Substitutions in a minibinder directed at a Streptomyces IS5 family transposase

The surface that the binder covers on this IS5 family transposase from Streptomyces is built around largely nonpolar strand residues, bordered by helices and by loops carrying charged and polar side chains. The 90-residue minibinder lies across it with its first and fourth helices. All structures and effects on binding described here are computed, and none has been tested experimentally.

Target sequence: MYAPASRSALAGASLLVLLPAFFRRWRENGLVREFHDRLRTRVRETLGRDAAPTAGVIDSQSVKADAVVGADSRGFDGGKLVNGRKRHVVVDTLGLLLGVMVTAADTGDRTAAHVLLGQVADVHHRLELVWADGGYTGSLVEHCLTTLALVLAIVKRSDDMRGFVVLPKRWIVERFFAHLMRTRRLVRDFERRTASAEAMVYWSMTLLMTRRLARPAPGRE

Starting binder sequence: MISAEMRRRLRIFLRAFEELYGGDMTEELAEILEENFRMVEESEDLDELIARARRGVEETEEEDNRGFRAFILQVFELNKRLAEHLERNA

The two are predicted to dock like this:
Amino acid sequence: MYAPASRSALAGASLLVLLPAFFRRWRENGLVREFHDRLRTRVRETLGRDAAPTAGVIDSQSVKADAVVGADSRGFDGGKLVNGRKRHVVVDTLGLLLGVMVTAADTGDRTAAHVLLGQVADVHHRLELVWADGGYTGSLVEHCLTTLALVLAIVKRSDDMRGFVVLPKRWIVERFFAHLMRTRRLVRDFERRTASAEAMVYWSMTLLMTRRLARPAPGRE
Amino acid sequence: MISAEMRRRLRIFLRAFEELYGGDMTEELAEILEENFRMVEESEDLDELIARARRGVEETEEEDNRGFRAFILQVFELNKRLAEHLERNA
């Protein structure tokens, strides 16, 4: 039995780097994701929400890749001038992770969303609505509707600089990605395999949720 | 006619906005949500609901409130498309 998350979670990203065989077993047994998912349910319930999410937000983040990242999962994001990978995520309305998929940075957001939203809908049976920016429009909206019974609502800008509607999505995603970037192991992609990179995202969120649950009256963060 | 299941879905969406904004919910946004909750309960079918939501967009001059109403309208329109799809495949 691995040590409880309390010690590993609070210092864990550095420790997991130092113990590759331990991290591999966690990943291969699905323990990181299973533990993460149980914590998310607990956090939602402590905040007065249903255990099962009904709405979420999808977005992606391009990150530079370390030299260890294999060429077959590395790419160039020409729009952001980043050589590395993308982290595609769906989060709930609290900014808690519902699913993550790591790809080469030249993978299109809609292509990745096709896979990710299917995976998320398969696990989160109560999910009915996902918000997305305009990069996710097109046939993906119809696909979600007809295949997943999932409303993919596109946050539109009436002009380039206006639209109150964009603020809620931006806050949730900005806070989520900002948390990831405060995790030393996630400032770049340092994982040879994309599955390991995905596990590090789950681990980072596990640390956040563990700290949140340990505080009887959390302050602003 | 709006089915009981569709009314539940539409209420879930409007509640998700309450969850999303939390303590940042202004009285103006809360009033818009309450108005739309009422419209969901009162309307006889999705076409009537959508027509009422569209009128709310057209009649709102303040840009942020208009944008908020327009986003709610989009969700109602997508749910109408979902309902049509489910009828074809029932």

Each mutant is compared with the best design so far, initially the starting design, and all substitutions are in the binder.

Per the model, p.Leu82Phe probably leaves affinity for the target about the same. In helix 4, either side chain rests against target Leu145 and Ala149, so this nonpolar spot seems to accept a ring without rewarding it. A few contacts lapse elsewhere, including the hydrogen bond from binder His85 to the backbone of target Thr146. The starting design is retained.

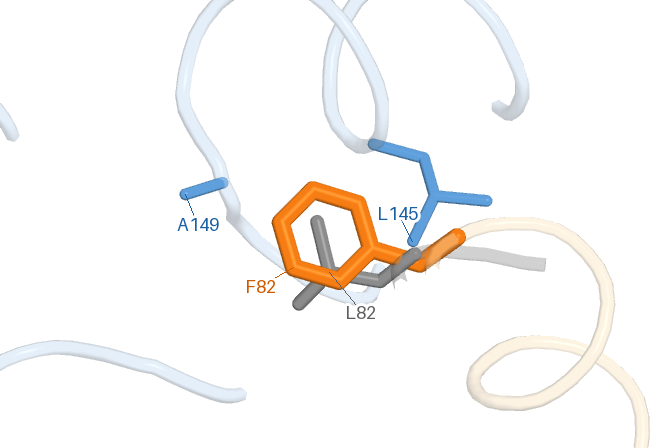
Binder p.Leu82Phe is shown with the old side chain in gray, the new one in orange, and target Leu145 and Ala149 in blue. The close-ups each come from a single predicted structure, whose polar contacts are dashed; the text follows the consensus of the predictions, so the two can differ.

With p.Glu63Thr and p.Gln74Lys, both in helix 4, the binder is predicted to bind far less tightly. Originally, Glu63 forms a salt bridge with target Arg162, while Gln74 lies against target Ala153 and Ile154 and hydrogen-bonds to the latter's backbone. Lysine may replace that amide poorly, but the mutant cannot be placed reliably on the target, and neither substitution can be singled out. Both are dropped.

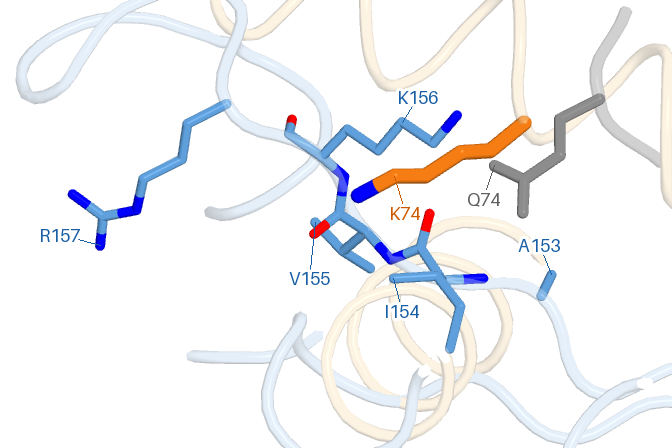
Binder p.Gln74Lys is overlaid on the earlier design's pose beside target Ala153, Ile154, Val155, Lys156 and Arg157.

Modeling suggests that, upon p.Glu63Trp alone, the binder loses much of its affinity. Tryptophan cannot form the salt bridge with target Arg162, although its bulk could just as well be the difficulty. No dependable bound structure is available to settle the cause, and the starting design stands.

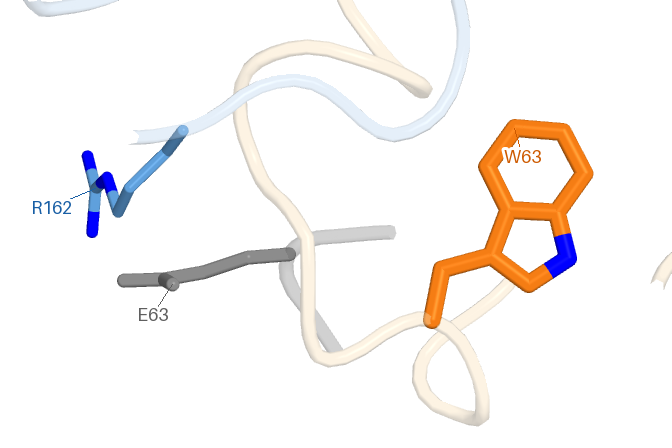
Binder p.Glu63Trp is overlaid on the earlier design's pose near target Arg162.

If p.Ile12Thr is introduced into helix 1, the prediction for binding is a large improvement. Both side chains touch target Thr54, in a loop, and binder Asp64 gains a contact with target Val165. Threonine keeps the branched shape of isoleucine while being smaller and more polar, which may suit this polar rim, though the contacts hardly explain so large an effect. This mutant becomes the best design so far.

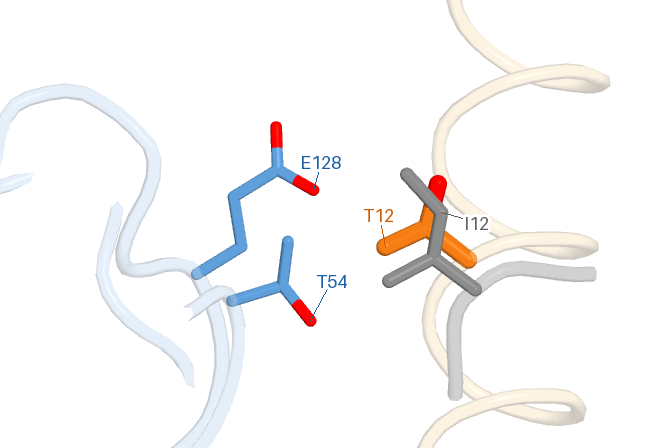
Binder p.Ile12Thr is shown with target Thr54 and Glu128.

After p.Glu63Pro, the binder is expected to bind much as before. In the Thr12 background, Glu63 only grazes target Arg162, and proline likewise just brushes target Arg162, Gly163 and Phe164, suggesting a peripheral position. Small gains and losses in the contacts of helix 1 accompany the change, which is not adopted here.

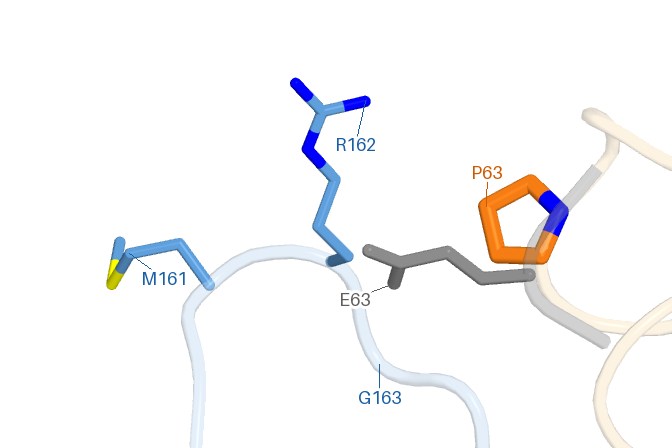
Binder p.Glu63Pro is shown with target Met161, Arg162 and Gly163.

Per the model, p.Gln74Tyr together with p.Leu78Trp probably lowers affinity sharply. Binder Gln74 had hydrogen-bonded to the backbone of target Ile154, and Leu78, one helical turn away, had rested on target Val151. Two large aromatic groups may crowd helix 4 off this strand, but the mutant's placement is too uncertain to show this or to apportion the effect. The pair is discarded.

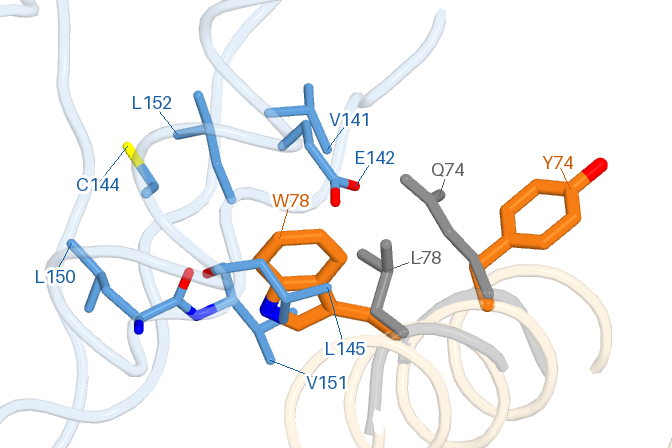
Binder p.Leu78Trp and p.Gln74Tyr are overlaid on the earlier design's pose among target residues including Val141, Leu145, Val151 and Leu152.

With p.Leu82Val, the modeled binder appears to bind far less tightly. Leucine spans target Leu145 and Ala149, whereas the shorter valine reaches only Leu145. Backbone hydrogen bonds linking binder Arg9 to target Ala149 and binder Glu19 to target Arg49 also disappear. Since phenylalanine is tolerated, the position probably needs reach, and valine's lower helix propensity may add to the cost. Leu82 stays.

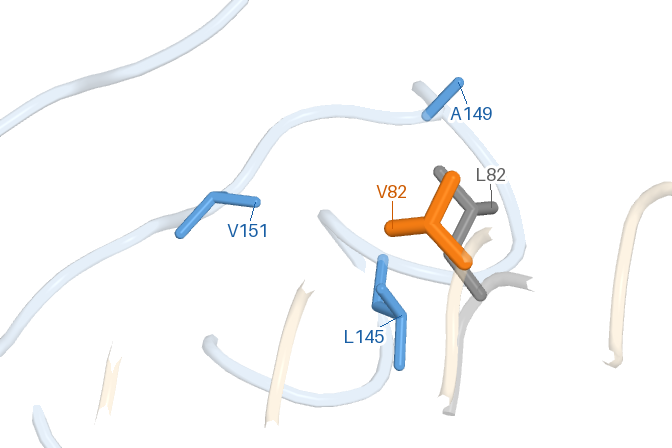
Binder p.Leu82Val is shown with target Leu145, Ala149 and Val151.

Modeling suggests that, upon p.Leu78Lys, the binder roughly retains its affinity. Lysine keeps leucine's contact with target Val151, extends to Val141 and hydrogen-bonds to the backbone of Leu152. Its methylene chain plausibly stands in for leucine, while losses elsewhere, including the contact of binder Phe71 with target Leu167, may offset the additions. Leu78 is kept.

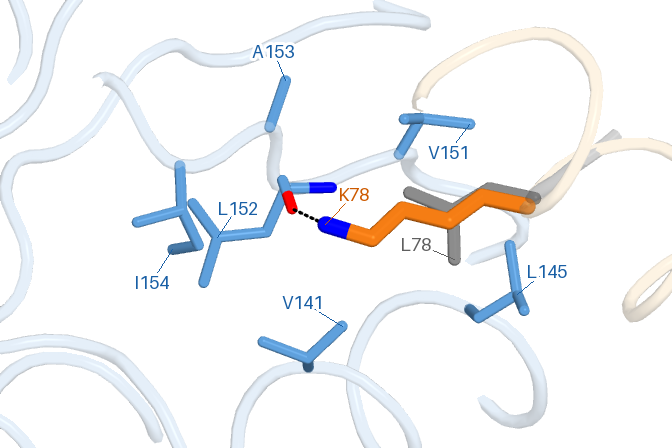
Binder p.Leu78Lys is shown with target Val141, Leu145 and Val151 through Ile154.

If p.His85Phe is introduced near the end of helix 4, the computed verdict is essentially no change. Phenylalanine still lies against target Thr146 but cannot make histidine's hydrogen bond to its backbone. That bond may be worth little, or the nonpolar ring may compensate for it. The substitution is not carried forward.

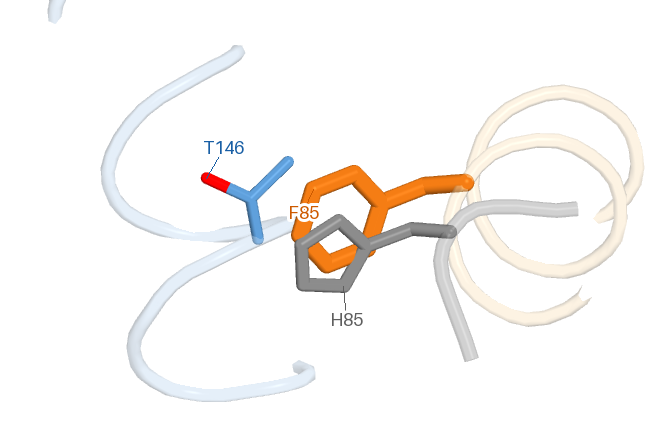
Binder p.His85Phe is shown with target Thr146.

After p.Arg8Lys and p.Leu78Arg, the binder is predicted to bind more loosely. In helix 1, Arg8 had formed a salt bridge with target Glu128, whereas Lys8 finds no lasting partner, and binder Arg9 loses its own bridge to that glutamate. Arg78 touches target Val141 as well as Val151, bringing a charged side chain to nonpolar surroundings. Either change could contribute, and neither is kept.

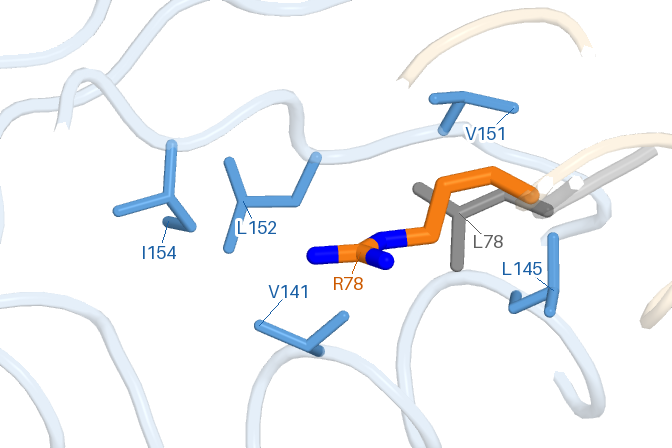
Binder p.Leu78Arg is shown with target Val141, Leu145, Val151, Leu152 and Ile154.

Per the model, p.Phe68Ile with p.Leu78Val probably lowers affinity greatly. The local contacts of helix 4 do not explain this: Ile68 still meets target Val166, and Val78 keeps target Val151 and adds Leu145. Elsewhere, binder Leu20, Asp64 and Phe71 lose touch with target Ile172, Val165 and Leu167, respectively. Two beta-branched residues might disturb the helix or its seating, but their effects are not separated. The design carrying only p.Ile12Thr remains the best so far.

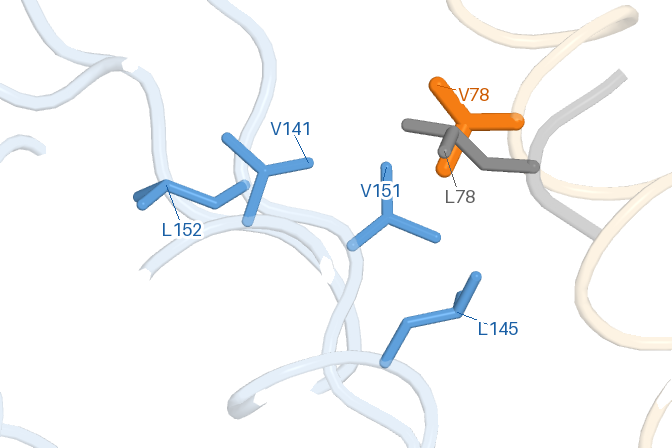
Binder p.Leu78Val is shown with target Val141, Leu145, Val151 and Leu152.

With p.Leu20Ala and p.Glu63Pro, the binder appears in the model to bind more tightly. In helix 1, Ala20 keeps leucine's contacts with target Trp131 and Pro168 and exchanges Ile172 for Thr93, while Pro63 only skims target Arg162 and Gly163. Because the proline alone makes little difference in the same background, the alanine is the likelier source of the gain, alone or in concert with it. A methyl group may let the helix settle more comfortably against the target. Both substitutions are carried forward.

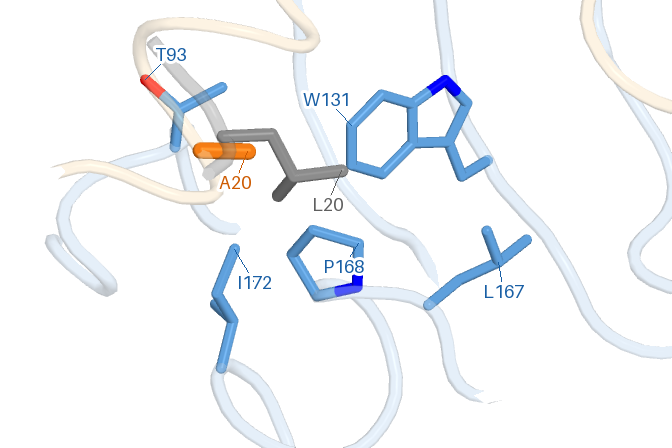
Binder p.Leu20Ala is shown with target Thr93, Trp131, Leu167, Pro168 and Ile172.

Modeling suggests that, upon p.Phe13Gln in helix 1, the binder gains affinity. Phenylalanine had touched target Glu128, Leu129 and Val151. Glutamine gives up Val151, keeps the others and adds a hydrogen bond to Glu128. An amide is plausibly a better neighbor for this carboxylate than a phenyl ring. Binder Glu5 also no longer sits close to the like-charged Glu128, although binder Arg9 loses its salt bridge there. This mutant becomes the best design so far.

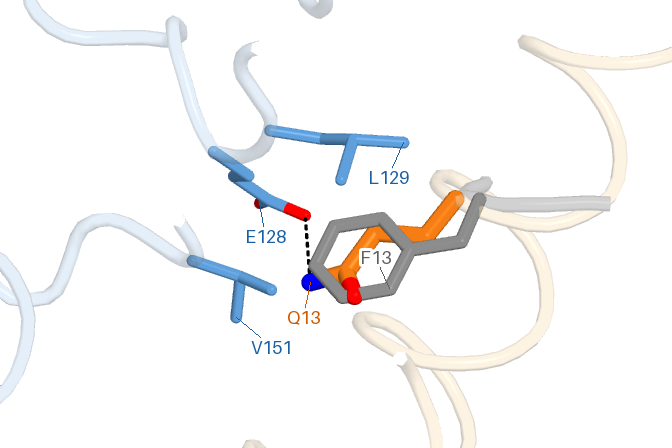
Binder p.Phe13Gln is shown with target Glu128, Leu129 and Val151.

If p.Arg8Lys and p.Arg81His are introduced, predicted binding is about unchanged. Lys8 again fails to hold arginine's salt bridge with target Glu128. In helix 4, His81 replaces the salt bridge to target Glu142 with a hydrogen bond and nestles against Glu142 and Leu145. Neither bridge seems indispensable here, though opposing effects could cancel. Both arginines stay.

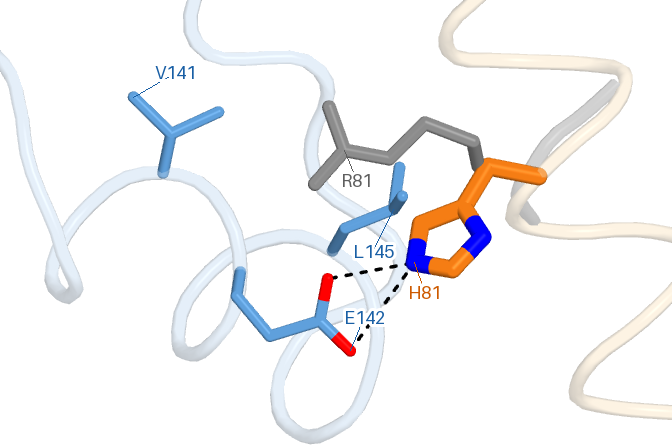
Binder p.Arg81His is shown with target Val141, Glu142 and Leu145.

After p.His85Phe, now in the background containing Gln13, Ala20 and Pro63, the binder is expected to bind as before. The ring again preserves the contact with target Thr146 and forfeits the backbone hydrogen bond, supporting the inference that either ring serves at this edge. His85 is retained.

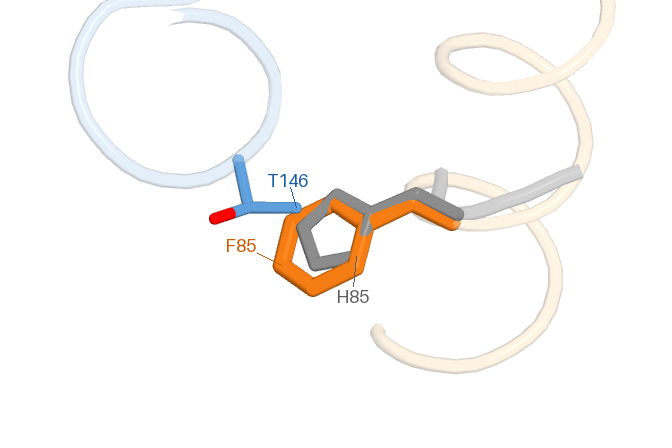
Binder p.His85Phe is shown beside target Thr146.

Per the model, p.Phe71Tyr in helix 4 probably has little effect on affinity. Phenylalanine sits on target Trp131, Ala153, Ile154 and Val155. Tyrosine keeps Val155 but otherwise shifts to target Phe164 and Leu167 and hydrogen-bonds to the backbone of Lys156, while binder Glu19 gains a hydrogen bond to target Thr93. The new interactions may simply balance the lost nonpolar packing. Phe71 stays.

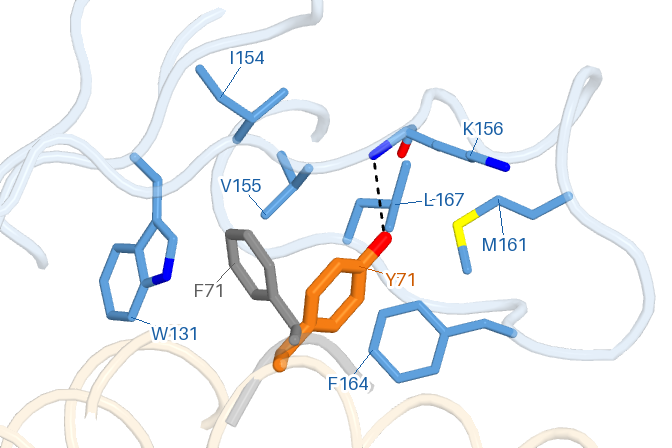
Binder p.Phe71Tyr is shown with target residues including Trp131, Val155, Lys156, Phe164 and Leu167.

With p.Glu19Tyr and p.Arg81Tyr, the binder is predicted to bind far less tightly. Glu19 in helix 1 had paired with target Arg49 through a salt bridge and a backbone hydrogen bond, and Arg81 in helix 4 had paired with target Glu142. Replacing a complementary charge with a bulky ring on both helices may be too disruptive, but the model yields no trustworthy complex, and the individual effects are unknown. Neither is adopted.

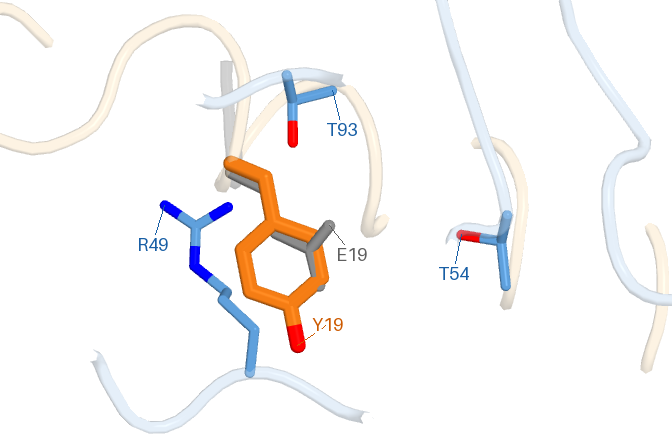
Binder p.Glu19Tyr is overlaid on the earlier design's pose near target Arg49, Thr54 and Thr93.

The best design overall carries p.Ile12Thr, p.Phe13Gln, p.Leu20Ala and p.Glu63Pro. It ranks far above the starting design in predicted binding, and its interface is modeled with confidence.

Final binder sequence: MISAEMRRRLRTQLRAFEEAYGGDMTEELAEILEENFRMVEESEDLDELIARARRGVEETEEPDNRGFRAFILQVFELNKRLAEHLERNA

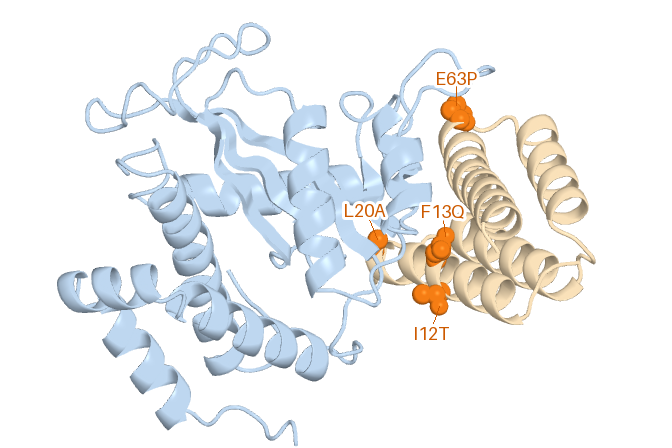
The whole final complex is shown with the target in pale blue, the binder in pale orange, and side chains that differ from the start as orange spheres.

For this target, the predictions favor a nonpolar center with a polar rim. On binder helix 1, Ala16, Phe17 and Ala20 cover target Trp131, with a small side chain apparently preferred at position 20. Polar Thr12 and Gln13 are favored over larger hydrophobic residues beside target Thr54 and Glu128, while binder Arg8 and Glu19 complement the charges of target Glu128 and Arg49.

On binder helix 4, the predictions favor keeping an aromatic ring at position 71, glutamine at 74 against the backbone of target Ile154, leucine or lysine at 78, and a nonpolar residue at 82 long enough to reach target Ala149. Position 81 accommodates a polar partner for target Glu142, and position 85 accepts histidine or phenylalanine. The models argue against tryptophan at 63 and valine at 82. They also disfavor Thr63 with Lys74, Tyr74 with Trp78, Lys8 with Arg78, Ile68 with Val78, and Tyr19 with Tyr81, in each case as a pair.